The target is a protein annotated as threonine synthase, and the chain shown may be just one domain of it. Its binding site spans helices, strands and loops, with aromatic and aliphatic side chains interspersed with charged ones.

Target sequence: MKKLIFFAALIMSLSACRDDKKTTEEDPRVEGTEFDSTGVEAPDGDPKNAQTNIEKTYPATLQTVFTAHGGLDHWKKMNNLCFEMKGKNGLETHTVSLPDRKTKIETKDWSIGKDGKGVWLLKHDLGYEGNPVFYHNLMFYFYAMPFIISDPGINYEAVAPTELDGKLYNGLKVSYDKGVGDSPEDEYILYFEPDTNKMVWLAYTVTFKDQKKSDDWHYIKYDKWQDVNGLLLPEKLTWWNVENGKPKGEKMDIKFDKVTATETMLDTEVFAKPAEAEYVQ

The starting design is a three-helix minibinder of 65 residues: GEFKSPWDEIYYEMSLINLRLYAARNGKKITSEERKRFEEIMDNYFKDGKKYTEEDKEFIRKLFQ

Predicted structure:
Amino acid sequence: MKKLIFFAALIMSLSACRDDKKTTEEDPRVEGTEFDSTGVEAPDGDPKNAQTNIEKTYPATLQTVFTAHGGLDHWKKMNNLCFEMKGKNGLETHTVSLPDRKTKIETKDWSIGKDGKGVWLLKHDLGYEGNPVFYHNLMFYFYAMPFIISDPGINYEAVAPTELDGKLYNGLKVSYDKGVGDSPEDEYILYFEPDTNKMVWLAYTVTFKDQKKSDDWHYIKYDKWQDVNGLLLPEKLTWWNVENGKPKGEKMDIKFDKVTATETMLDTEVFAKPAEAEYVQ
Amino acid sequence: GEFKSPWDEIYYEMSLINLRLYAARNGKKITSEERKRFEEIMDNYFKDGKKYTEEDKEFIRKLFQ
């Protein structure tokens, strides 16, 4: 009986956030994703809206914000992102293949990921009660700000300077193409410091199911950044309490450690469903 | 209902933002009915502490395809 259990130990070493350039020289972005798109900025084969082609031209204020964070072109050269955070139930290690948005989250008690076939869940003794389909990339979308708003289907509008927590910020409202998101009542504003153009706040409203516009603003502060390979990426996100529509006092934070981003294309095996895991149905 | 912890509150809010960012990246149209049902599922889970039903899981899987 040939039991190559040692292969499983090798897979565990590939999950670390420390990037030692352990490449296999293969390009993993050609696997069939569930949407048949790799998430790379290639012009061929991606879903398109007539309006999203305009998104490749960004307003000058947004370009300045991207530059302050290390540059959109530099971000687009990165092929991986890895970060640790303390989640609700303990330490989580997040790994993302940036071109095709494959993901993996590993904890002591469970792992989830998205490979070329779908979203998978590996449970250990204590299990996992969340939903891997939406969780596998949830934090990534907040972590990758401001760069994530370069995605197609997003429109931008400057807003008047706004005072938040005693300081004045310039703002950029984010909206979506008609029919994408189908949520005209939801508003998202990135606020950035006038002198440095660093992002500081994400403000948003939450629209309830009756589709009425909400003036109930919520705030996340991006007030601590770290240099990762020439990019400014978050070190801490802080959710704030709100009084009279403005942020007043900190509610809770999430800190991010061992952050890496490199141009190395990660081996497809990093994201592959372990034999013991199940595709989520 | 009230959120039982700051964690549940922030994950509730993040899940709603993430749906919109996901839709934009993938050129996906989210109908008002789909949005309403997703919000109800998140309310049940994060506010009321209910487990996801099998119907909820299937709905979310299709929504994020």

All the structures and binding effects described here, however plausible, are computed predictions and not measurements. Each mutant carries substitutions in the binder and is compared with the reference, the best design so far, which at first is the starting design.

What happens when F64L replaces an aromatic ring in helix 3 with a smaller, branched side chain? The mutant scores below the reference. Leucine still touches the target's Val133 and Phe134, but packing is lost elsewhere, including that of binder Met42 on target Phe134 and binder Ile60 on target Val133. The ring may help seat its neighbours.

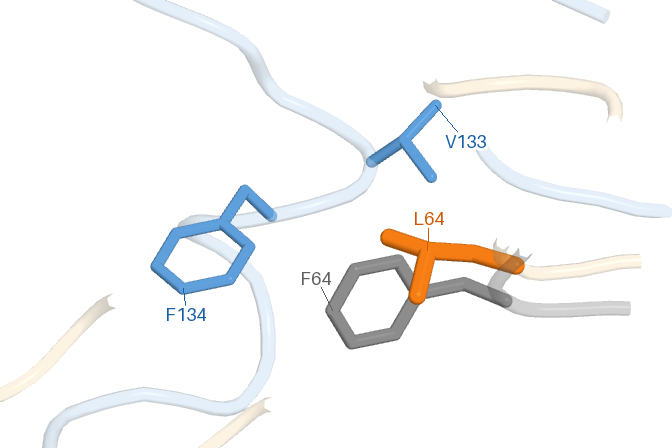
F64L beside target Val133 and Phe134, with the old side chain in gray, the new one in orange and target residues in blue. Each close-up shows one of several predicted models, with close polar atoms joined by dashes; only those that persist from model to model count as bonds in the text.

How does A23G+R25H, late in helix 1, fare? It is predicted to be deleterious. Binder His25 avoids the arginine's closeness to the like-charged target Arg101 and meets target Tyr141, but has a hydrogen bond in place of the salt bridge to target Asp151. Binder Gly23 gives up faint contact with target Val180 and Gly181, and glycine generally destabilizes helices. Either substitution could be responsible.

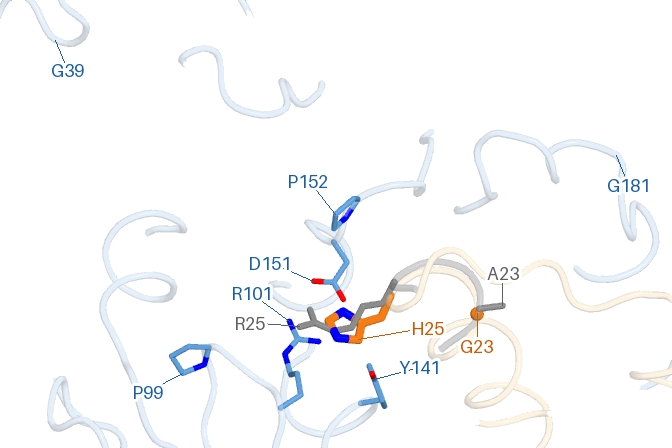
A23G+R25H with target Arg101, Tyr141, Asp151 and Gly181.

What about K36D+I60L, a charge reversal in helix 2 and a change of branching in helix 3? This mutant is inferior by the score. Binder Asp36 only grazes target Lys209, where the original lysine had no lasting contact. Binder Leu60 keeps target Asn131 but loses Val133. That lost packing is a possible cause, though the two effects cannot be separated.

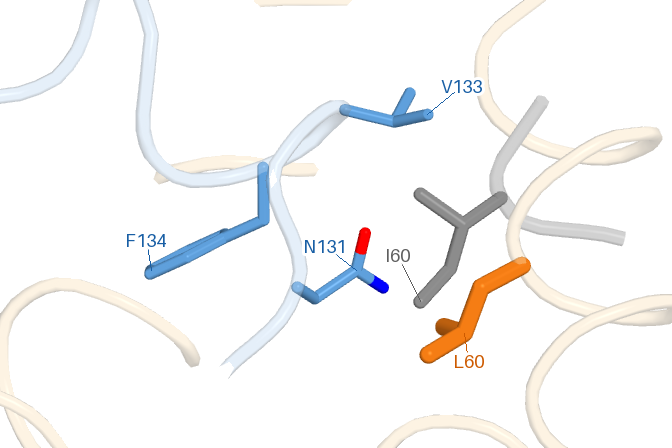
I60L with target Asn131, Val133 and Phe134.

Does anything change when Y22F+K51G removes a hydroxyl from helix 1 and a side chain from a loop? The pair scores below the reference. Light contacts disappear between binder position 22 and target Tyr141, and between binder position 51 and target Glu129. These losses are small and other contacts are gained, so the interface offers no clear explanation.

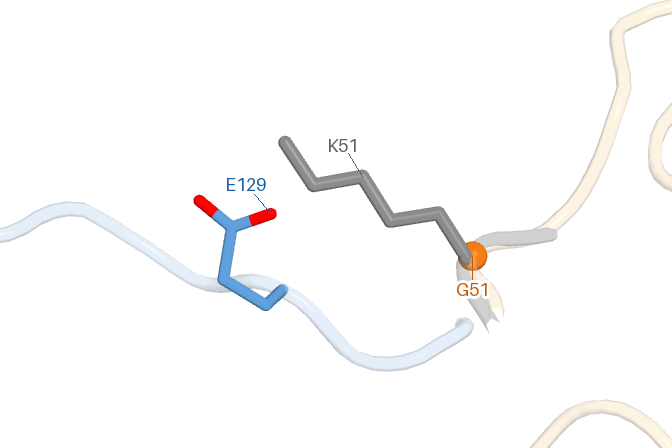
K51G with target Glu129.

What does E39D do by shortening an acidic side chain in helix 2? It is predicted to be deleterious. The glutamate rests against target Phe208, whereas aspartate only just reaches target Thr207. Farther away, binder Arg25 loses its salt bridge to target Asp151, while binder Glu13 gains one to target Lys251. With charge unchanged, reach or helix stability may matter in this background.

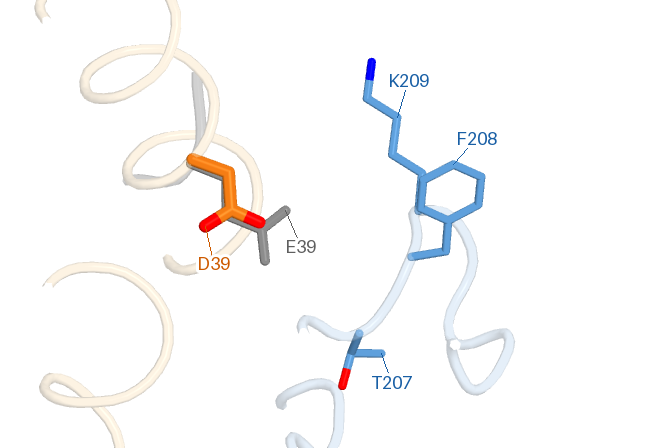
E39D with target Thr207, Phe208 and Lys209.

And if N18Y puts an aromatic ring in place of a small amide in helix 1? The mutant scores above the reference and takes its place. The asparagine touches target Leu138 and Tyr141; tyrosine keeps both and extends to target Phe134 and Asn137. The broad ring probably covers this largely nonpolar helical surface more fully, outweighing some packing lost elsewhere.

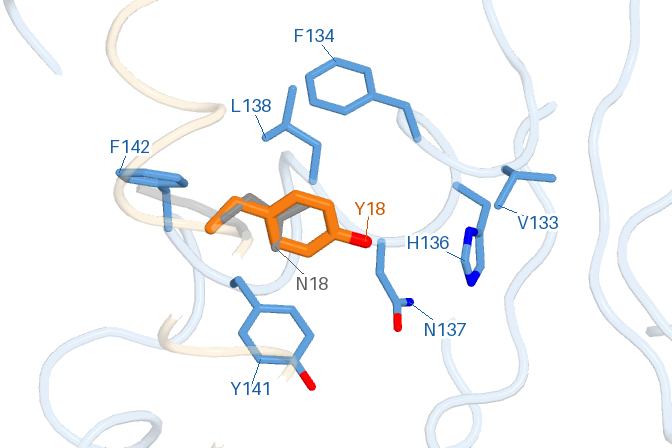
N18Y with target Phe134, Asn137, Leu138 and Tyr141.

With N18Y carried forward, what follows from Y18A+R20I, both in helix 1? The result is predicted to be strongly deleterious. Binder Ala18 merely brushes target Leu138 and Tyr141. Binder Ile20 retains target Tyr176 but loses the arginine's other target contacts: packing on Tyr188, a hydrogen bond to the Ser183 backbone and a salt bridge with Asp186. Stripping two patches at once may explain the large drop, but each substitution's share is unknown.

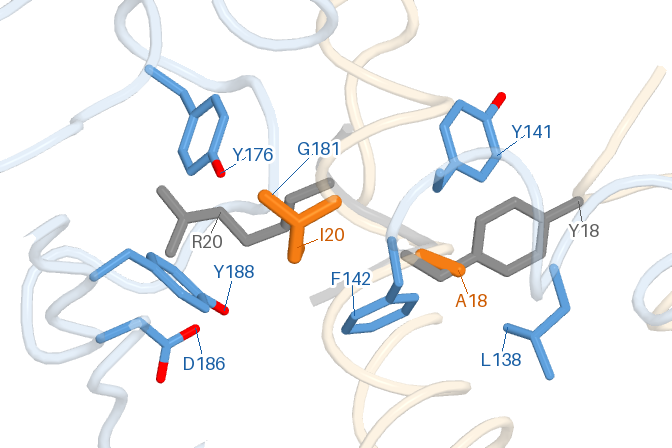
Y18A+R20I with target Leu138, Tyr141, Tyr176, Asp186 and Tyr188.

How does the design respond to Y11D, an acid in place of a ring earlier in helix 1? It scores below the reference. Binder Tyr11 hydrogen-bonds to target Tyr135 and lies against both that residue and target Leu138, while aspartate makes no stable contact. A short, charged group seems poorly suited to this nonpolar patch.

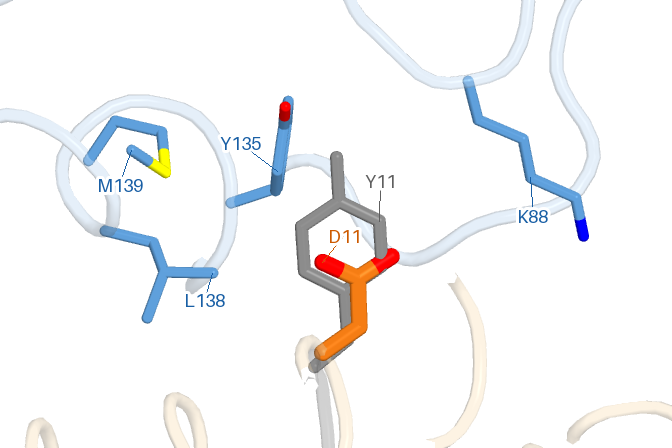
Y11D with target Lys88, Tyr135, Leu138 and Met139.

What comes of R25Y+E39D, which alters helices 1 and 2 together? The pair is predicted to be beneficial and joins N18Y in the reference. Binder Tyr25 preserves a hydrogen bond to the target's Pro99 backbone and packing against its Arg101 and Asp151. The salt bridge to Asp151 goes, but so does the positive charge beside Arg101. Binder Asp39 now rests on target Lys209, which the glutamate only skimmed.

Relieving repulsion while keeping the packing is a reasonable interpretation. Still, R25Y is never tested alone, and E39D scored lower by itself in a binder lacking Tyr18, so the credit stays with the pair.

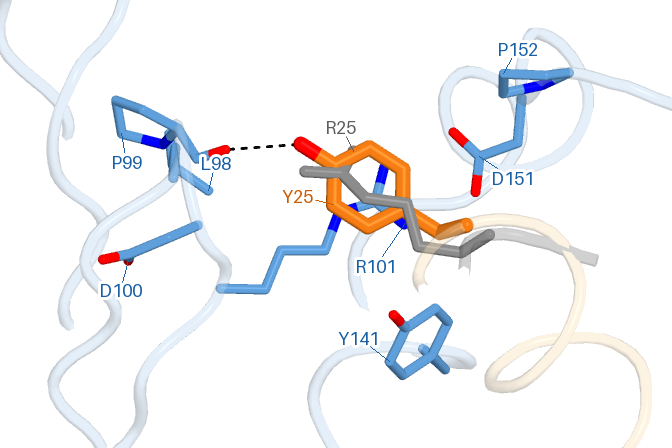
R25Y with target Pro99, Arg101 and Asp151.

Where does S32Y+R35V, enlarging one helix 2 residue and shrinking another, leave the design? It is predicted to be neutral, and the reference stays. Binder Tyr32 keeps target Phe208 and adds target Ser183 and Gln211, with a hydrogen bond to the latter. Binder Val35 still touches target Gly181 and Phe208, but lacks the hydrogen bond to the Gly181 backbone and the salt bridge with target Asp186. Gains and losses may cancel.

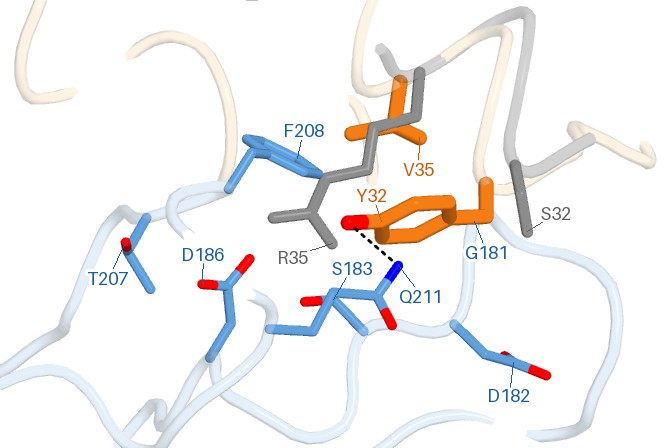
S32Y+R35V with target Gly181, Ser183, Asp186, Phe208 and Gln211.

What is the effect of P6V+F46E, in helices 1 and 2 respectively? The mutant is inferior by the score. Binder Val6 keeps the proline's contact with target Met252 and adds target Lys251. Binder Glu46, however, hardly reaches target Phe134, against which the phenylalanine packed. Trading an aromatic partner for a charge is a likely cost, although this pair does not isolate it.

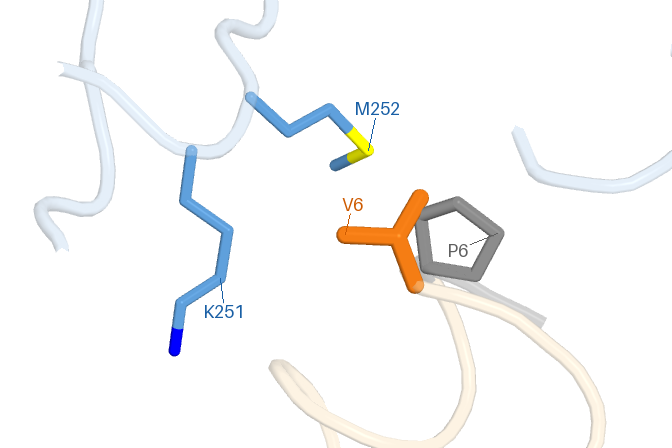
P6V with target Lys251 and Met252.

What if Y12Q+Y18V replaces two tyrosines of helix 1? The combination scores below the reference. Binder Gln12 exchanges a glancing contact with target Lys209 for packing on target Phe208. Binder Val18 touches target Leu138 and Tyr141, but loses packing on target Phe134 and Asn137 and hydrogen bonds to the Phe134 and Leu138 backbones. Its footprint resembles the original asparagine's, consistent with a preference for tyrosine here, though Y12Q may contribute.

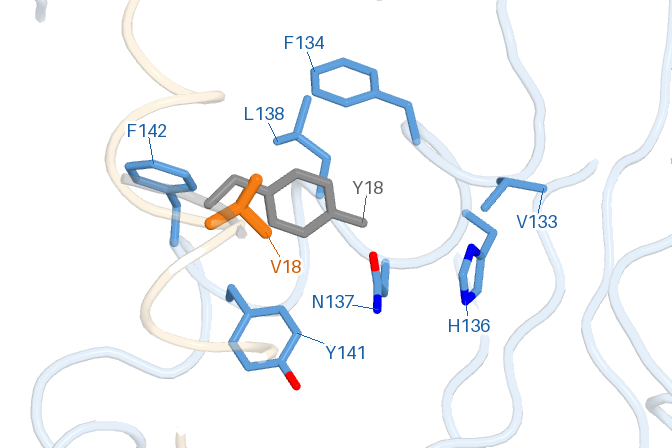
Y18V with target Phe134, Asn137, Leu138 and Tyr141.

How does P6S+I30M, at the start of helix 1 and in the loop after it, compare? It is predicted to be deleterious. Binder Ser6 retains only a trace of the contact with target Met252. Binder Met30 still lies against target Val180 and Gly181 and keeps a backbone-to-backbone hydrogen bond with target Gly179, but loses the one with Gly181. Either thinner packing or looser pairing of the loops could account for this.

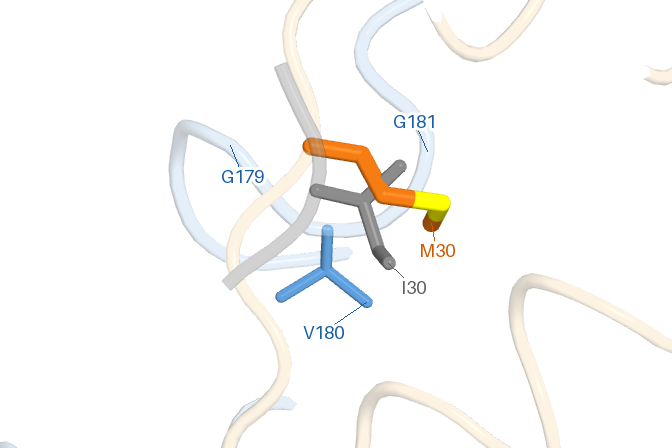
I30M with target Gly179, Val180 and Gly181.

What happens with P6F+W7Y, two neighbours early in helix 1? The mutant scores about level with the reference and is not carried forward. Binder Phe6 adds target Lys251 to the contact with target Met252. Binder Tyr7 keeps the tryptophan's target partners Gly87, Lys88 and Met252, adds Ile254, and hydrogen-bonds to the target backbone at Lys86 and Gly87. Additional contacts evidently need not improve a prediction.

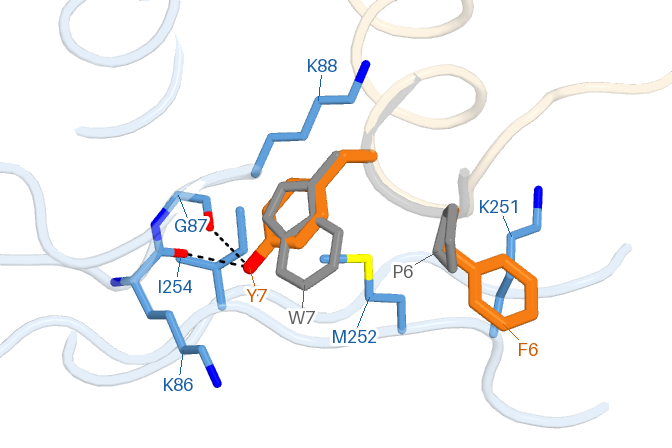
P6F+W7Y with target Lys86, Gly87, Lys88, Lys251, Met252 and Ile254.

What does Y25W bring with its larger ring late in helix 1? It is predicted to be neutral, so tyrosine stays. Binder Trp25 maintains packing on target Arg101 and Asp151 and gains target Tyr141, but loses the hydrogen bond to the target's Pro99 backbone. This position appears to accept either large, uncharged aromatic side chain.

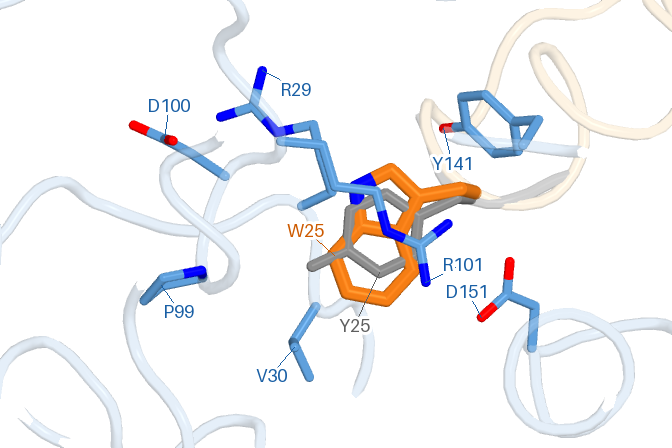
Y25W with target Pro99, Arg101, Tyr141 and Asp151.

The best design overall carries N18Y+R25Y+E39D. It scores far above the starting design, and its interface is predicted with confidence.

Final sequence: GEFKSPWDEIYYEMSLIYLRLYAAYNGKKITSEERKRFDEIMDNYFKDGKKYTEEDKEFIRKLFQ

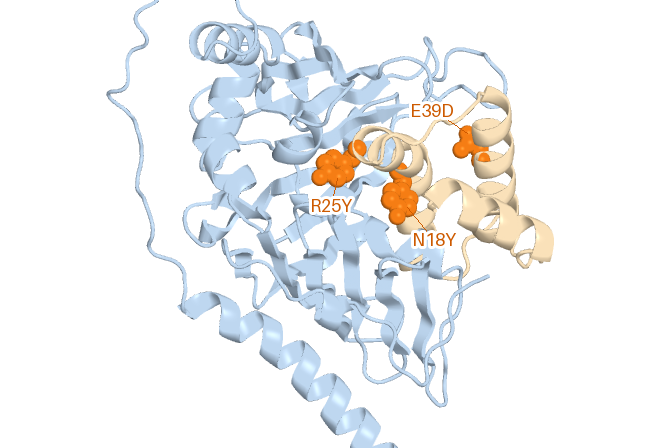
The final complex, with the target in pale blue, the binder in pale orange and the side chains changed by N18Y+R25Y+E39D as orange spheres.

What, then, does this target want from a binder? The predictions favor an interface built on helix 1, with the binder's nonpolar Ile10, Met14, Ile17 and Leu21 covering a target surface that includes Leu138, Phe142, Tyr204 and Trp239, although those binder positions are never varied. They favor tyrosines at binder positions 11 and 18, which combine packing with hydrogen bonds along the target helix from Phe134 to Leu138. At binder position 25, beside target Arg101, tyrosine and tryptophan do about equally well; Asp39, next to target Lys209, is supported only in a binder that also has Tyr18 and Tyr25.

Around this core, the predictions favor keeping binder Phe64 against target Val133. Paired substitutions suggest, less firmly, keeping binder Phe46 and Ile60 on the same patch, binder Arg20 reaching toward target Tyr176 and Tyr188, and binder Ile30 along the target loop at Gly179 to Gly181. They argue against small side chains at binder position 18, and against acids in place of the rings that cover target Phe134 and Tyr135.